Minibinder variants against bacterial dihydroorotate dehydrogenase

The target is bacterial dihydroorotate dehydrogenase: MTEAIVVLCTCPDAASADRLCEALLEARLAACINQLPAVTSVYRWEGKIERASEIQLIIKSTARHQGAITECILAHHPYQVPEILTLPVAGGHAPYLAWLAEETR

The starting binder, our first lead, is: SPRKERNMEVFIFYIEKYEAYVAVVFADGKTELYVWLAAPLSEETRAKLREIGEELTKLILAAR

Here is the predicted structure of the unmutated complex.
Amino acid sequence: MTEAIVVLCTCPDAASADRLCEALLEARLAACINQLPAVTSVYRWEGKIERASEIQLIIKSTARHQGAITECILAHHPYQVPEILTLPVAGGHAPYLAWLAEETR
Amino acid sequence: SPRKERNMEVFIFYIEKYEAYVAVVFADGKTELYVWLAAPLSEETRAKLREIGEELTKLILAAR
């Protein structure tokens, strides 16, 4: 188990995704963020299956920032109930992990 | 829908003394306060930053 974490968060459009990425990087809460466009989210709401076109963020950071990342996302995210899921990183390429820790010191 | 968007107005402040951000968010008739920085916050520092956020909220509302 490393200090590294991945935070999953979806956004409704490029503008909201860009704002989140800028805020997280500016505060050094993330080392790198992938934006995966054209994600279709399928879910049940009020008894019906709904679909939404979204952008998936994959936020690479360290565990000590989990709380601050959540606060930053909630301050910028347009949804009433945004997806914010934290996954631990079991291991990885050591130089990459070192870089990630340094950028989110 | 859980993806219903909030009608939000956001004010973000950088608090140099604590090297932290405080956000005042007005959404759907509610006020929300968020605080973040790169280093972990002590509970004492977090509480002080929330007090600053409450004062900023009063000032913003007074200016409207």

All structures and outcomes here are computed rather than measured, and may not reflect real binding.

1. Q: Briefly, what does Y21W/W36F do to predicted binding? A: It impairs it. In the current lead, binder Y21 rests against target A27, while W36, on the third strand, nestles among target L29, A68, E71, C72, A75 and H76. The variant has no reliable placement. A smaller ring may underfill that patch, though the added bulk at 21 could also be responsible.

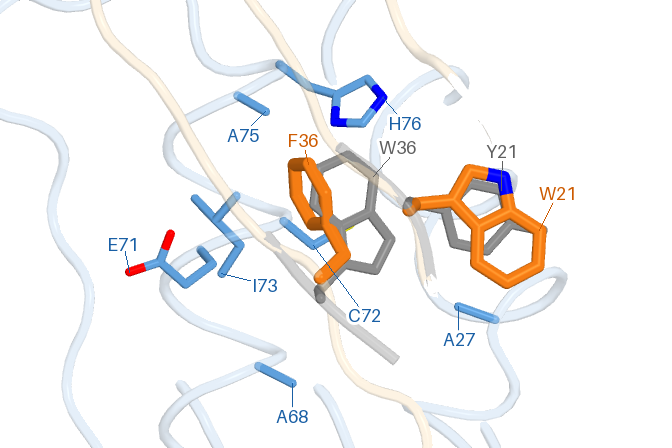
W36F/Y21W overlaid on the lead's pose, with old side chains gray, new ones orange and target residues, including A27, C72 and H76, blue. Each close-up shows one of several predicted models, with close polar atoms joined by dashes; the text follows the consensus of the predictions, so the two can differ.

2. Q: Could R6Y/L33E/Y34Q boost affinity? A: No, predicted binding falls, and the pose becomes uncertain. Binder R6, in the N-terminal loop, hydrogen-bonds to the backbone of target L74, H77 and Y79, a network tyrosine probably cannot reproduce. Glutamine also removes the Y34 ring from target E71, L74 and A75, whereas binder L33 has little contact to lose.

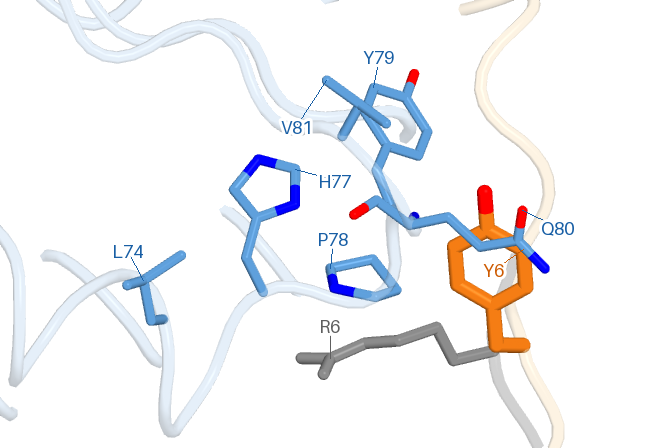
R6Y overlaid on the lead's pose, near target L74, H77 and Y79.

3. Q: Which way does predicted binding move with R6L/Y34F/A39G? A: Downward, with no dependable pose. Leucine cannot donate R6's side-chain hydrogen bonds, phenylalanine drops Y34's hydroxyl, and glycine may loosen the binder loop beside target R64 and H65. Any of these could contribute.

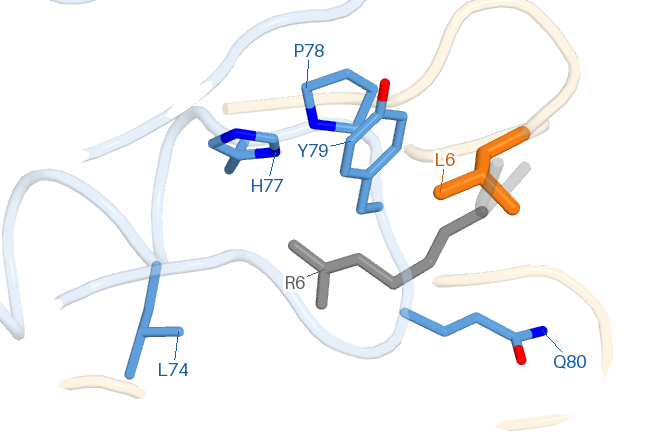
R6L overlaid on the lead's pose, near target L74, H77 and Y79.

4. Q: True or false: S1G/R3V/E5Y and the current lead are predicted to bind about equally? A: False; the variant does worse and cannot be placed reliably. In the lead, binder S1 hydrogen-bonds to target Y43 and E50, R3 forms a salt bridge with target E54, and E5 lies against target P78 and Y79. Glycine and valine remove polar groups that plausibly help hold this loop.

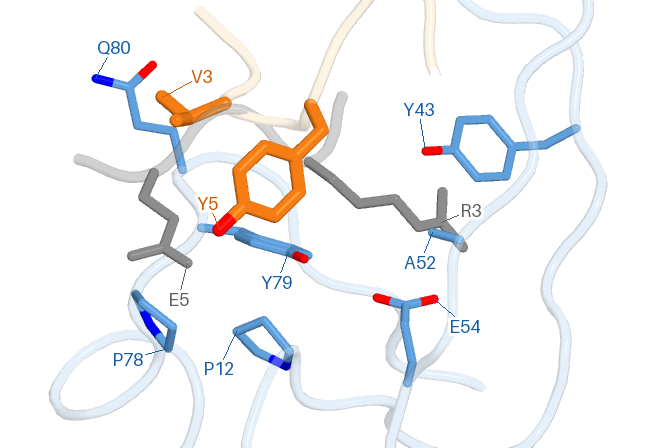
R3V/E5Y with target Y43, E54, P78 and Y79.

5. Q: In short, how does R6V/A38V affect modelled binding? A: It weakens it, leaving the pose unresolved. Valine is short and nonpolar, a poor replacement for an arginine reaching toward the target backbone. Binder A38 hydrogen-bonds to target H65 through its own backbone, which a branched side chain might shift.

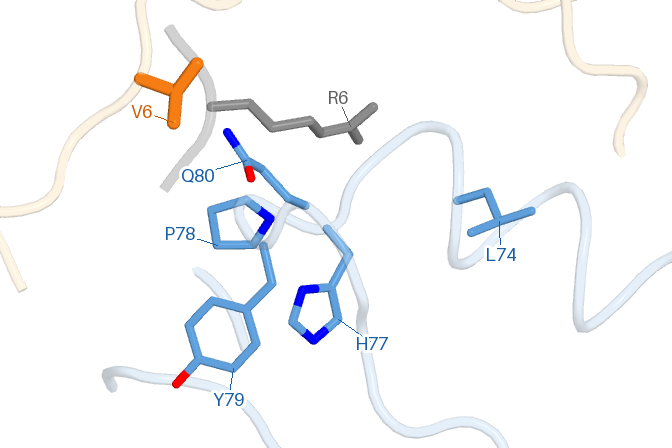
R6V overlaid on the lead's pose, near target L74, H77 and Y79.

6. Q: Could P2D/R3K/Y34H strengthen binding? A: No, binding is expected to weaken, and no clear pose emerges. Binder P2 sits against target Y43 and W45, an aromatic surface probably ill suited to aspartate. Lysine keeps R3's charge but lacks its flat guanidinium group, and histidine offers the target helix a smaller, more polar ring than Y34.

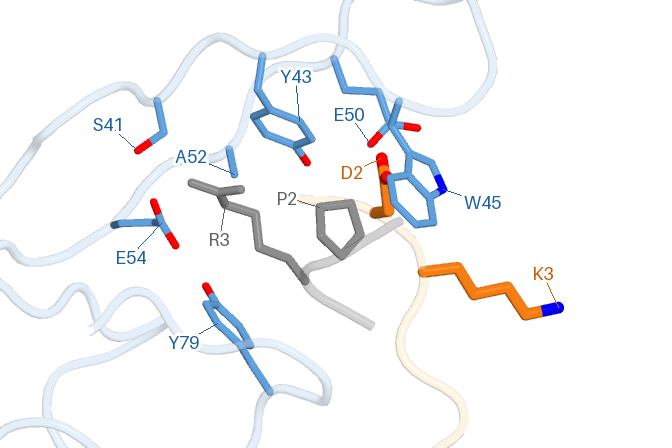
R3K/P2D overlaid on the lead's pose, near target Y43, W45 and E54.

7. Q: In which direction does Y34K/A39G shift computed binding? A: Downward, without a trustworthy pose. A flexible, charged lysine replaces the ring covering target E71, L74 and A75. Any attraction to E71 apparently fails to compensate, although the glycine may share the blame.

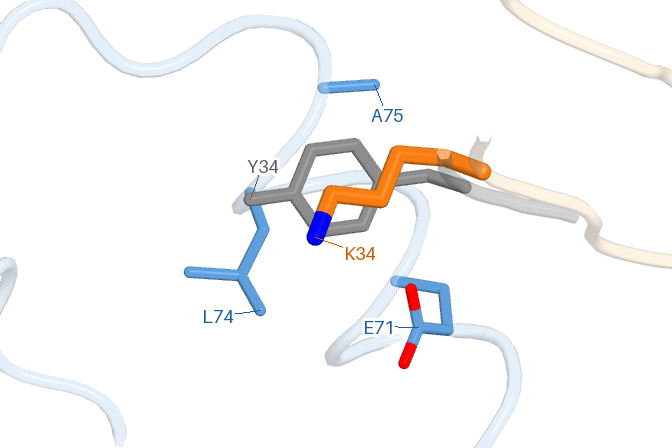
Y34K with target E71, L74 and A75.

8. Q: R3V/E5Y matches the current lead in predicted binding: true or false? A: False; it fares worse, and its placement is uncertain. This is variant 4 with binder S1 retained, so the pair is harmful by itself. Losing the salt bridge to target E54, or crowding target P78 and Y79 with tyrosine, could explain why.

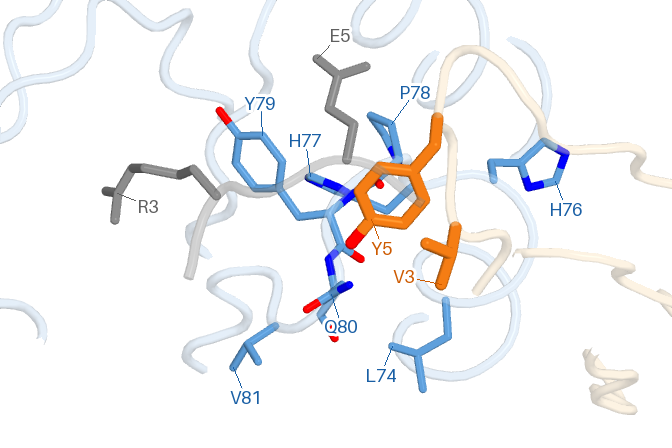
R3V/E5Y overlaid on the lead's pose, near target P78, Y79 and Q80.

9. Q: Briefly, what is expected of M8F/D28E? A: Poorer binding, with no settled pose. Binder M8, on the first strand, only grazes target residues A75 to P78, and D28 just brushes target Q80. Such light contacts do not explain the loss.

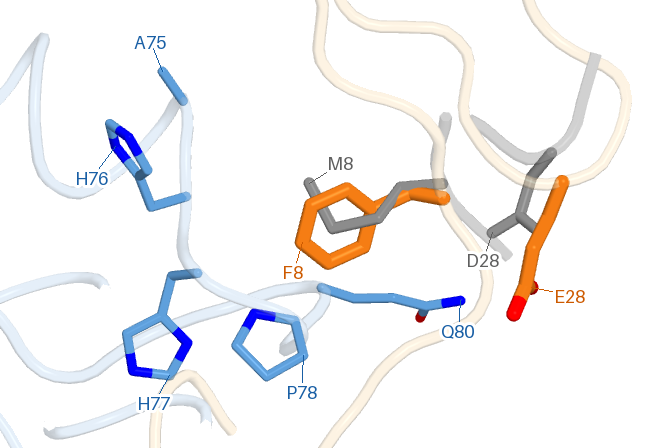
M8F/D28E overlaid on the lead's pose, near target H76, P78 and Q80.

10. Q: Could K4V/V25L raise affinity? A: No, predicted affinity drops and the pose is unreliable. Binder K4 leans on target Q80 and pairs with its backbone, while V25, on the second strand, scarcely reaches target A75. Valine might distort the pairing, or the larger leucine might fit poorly.

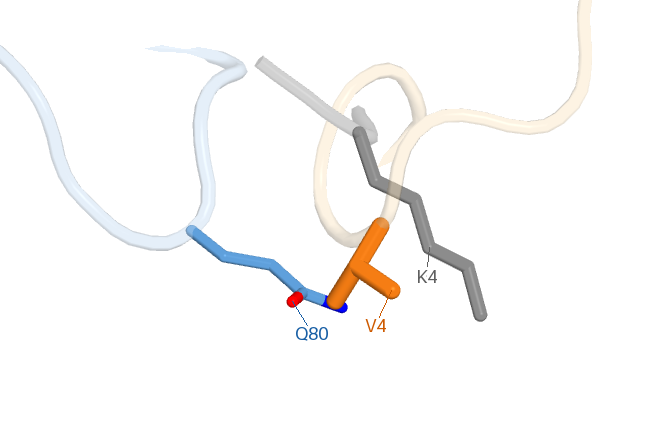
K4V overlaid on the lead's pose, near target Q80.

11. Q: Which way does V35I/A39E move predicted binding? A: Sharply upward, and this variant becomes the current lead. Binder A39 hardly meets the target, but E39 forms a salt bridge with target R64. I35 keeps the backbone hydrogen bond to target E71, and binder S1 gains contact with target W45. The new charge pair is a plausible cause, though neither substitution is tested alone.

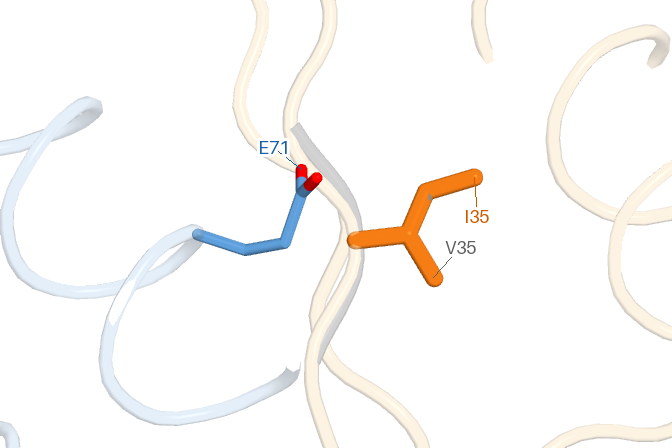
V35I with target E71.

12. Q: True or false: E5H/L37A leaves modelled binding about level? A: False; it improves, and both substitutions join the current lead. Histidine keeps the contacts with target P78 and Y79, adds target P12, and removes a negative charge near target D13, possibly easing repulsion. Binder loop position 37 only skims the target before and after, so its share is unclear.

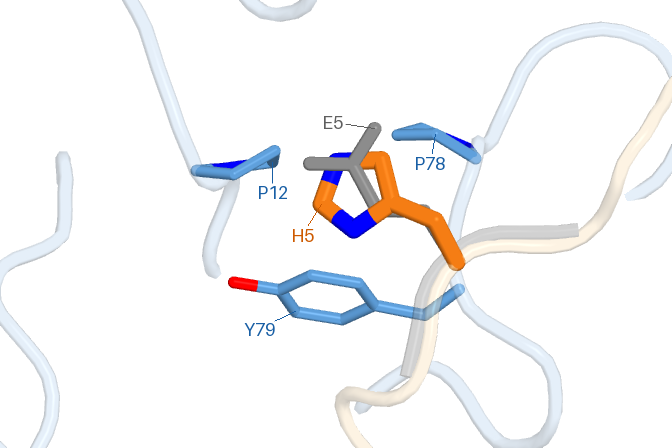
E5H with target P12, P78 and Y79.

13. Q: In short, what does S1F/R6H do to predicted binding? A: It impairs it severely, leaving no credible pose. Phenylalanine has no hydroxyl to offer target Y43 and E50, and histidine is probably too short to span the three target backbone sites held by R6.

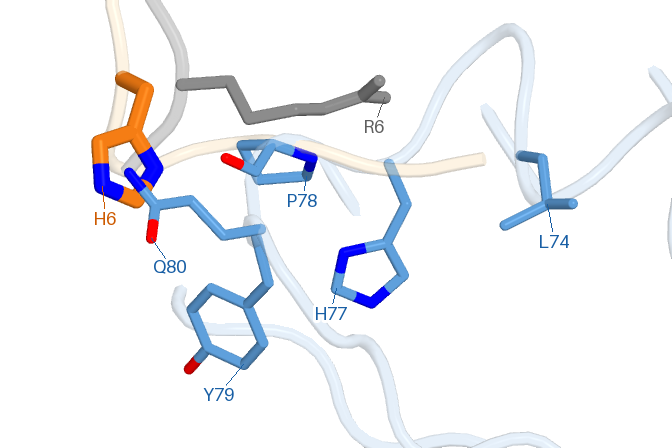
R6H overlaid on the lead's pose, near target L74, H77 and Y79.

14. Q: Could S1L/R6N boost affinity? A: No, expected affinity falls steeply, and the placement is again doubtful. Asparagine can donate hydrogen bonds but lacks arginine's reach and charge, so polarity alone may not suffice at binder position 6. Replacing the polar S1 with leucine may also hurt.

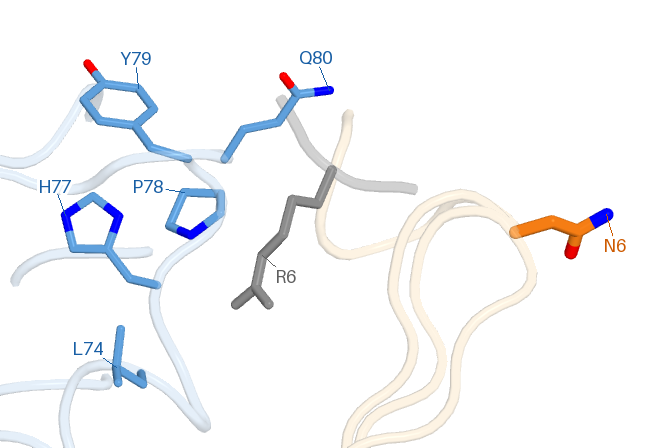
R6N overlaid on the lead's pose, near target L74, H77 and Y79.

15. Q: In which direction does R3G/E39N shift computed binding? A: Neither; it stays about level, and the current lead stands. Glycine gives up the salt bridge to target E54, while binder S1 trades target Y43 and W45 for hydrogen bonds to target T10 and E54, perhaps compensating. Binder P2 loses its backbone bond to target V81. E39 only grazes target R64 in this lead, and N39 makes no lasting contact. Neither charge appears indispensable here.

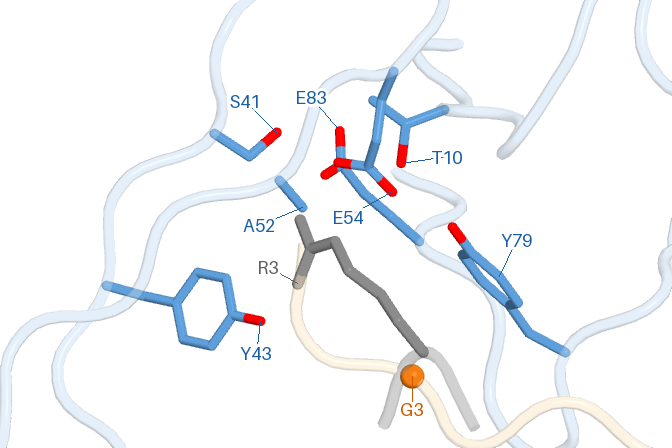
R3G with target T10, Y43, E54 and Y79.

16. Q: R6K/V25A and the current lead have similar predicted affinity: true or false? A: False; the variant is far worse. Lysine keeps the hydrogen bonds to target L74, H77 and P78, but loses the one to Y79 and the packing against Q80. Alanine gives up V25's contact with target A75, and binder P2 slips off target V81. Keeping the positive charge is not enough, though lost packing at 25 may matter too.

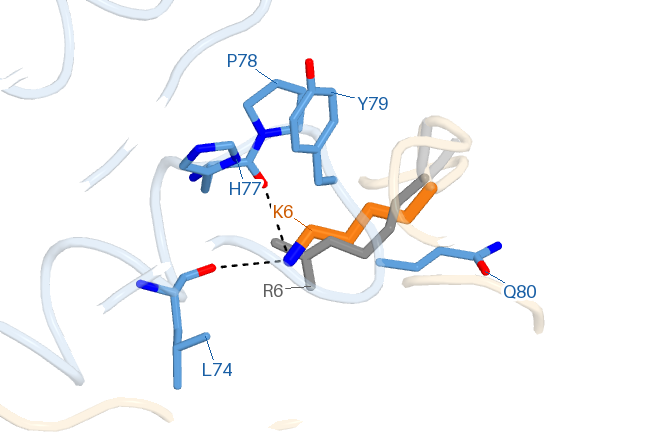
R6K with target L74, H77, Y79 and Q80.

17. Q: Briefly, how does H5E/I12A/V25K affect predicted binding? A: It improves it, and all three substitutions enter the current lead. Binder K25 still lies against target A75 and now hydrogen-bonds to the backbone of target L74 and H77, while binder R6 releases those bonds and the one to target Y79. Binder P2 gains a backbone bond to target Q80, and M8 settles against target P78. These gains may outweigh E5's return beside target D13 and the reduced contact of A12 with target H76, but no substitution can be credited alone.

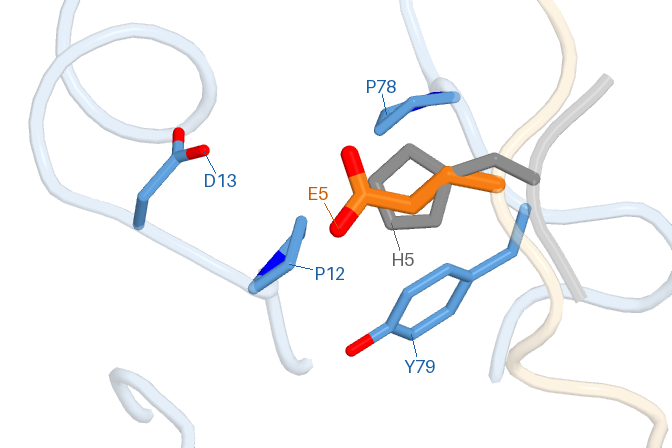
H5E with target P12, D13, P78 and Y79.

The best design overall is variant 17, which carries I12A/V25K/V35I/L37A/A39E and is predicted to bind far better than the start: SPRKERNMEVFAFYIEKYEAYVAVKFADGKTELYIWAAEPLSEETRAKLREIGEELTKLILAAR

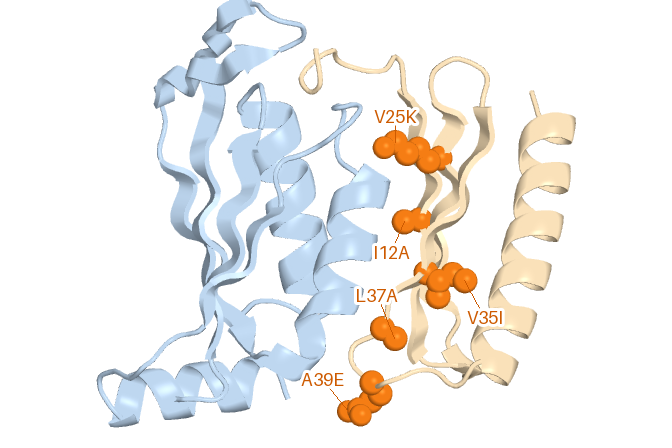
The final complex, with the target pale blue, the binder pale orange and side chains that differ from the start as orange spheres.

So what does this target want from a binder? The predictions favor long, positively charged hydrogen-bond donors near the target backbone from L74 to Y79. In the best design, binder K25 bonds to that backbone, while R6 lies against target Y79 and Q80. Every variant replacing R6 fares worse, although each carries other substitutions. The predictions also favor large aromatics at binder positions 34 and 36 against the target helix from A68 to H76, proline at 2 against target Y43 and W45, and an N-terminal backbone that pairs with target P78, Q80 and V81.

Isoleucine at binder position 35 is favored together with glutamate at 39, facing target R64. The charges at binder positions 3 and 39 seem negotiable, however, and position 5 accommodates histidine or glutamate. The changes to avoid, on these predictions, are shortening R6, shrinking or removing the rings at 34 and 36, and putting a charge in place of P2.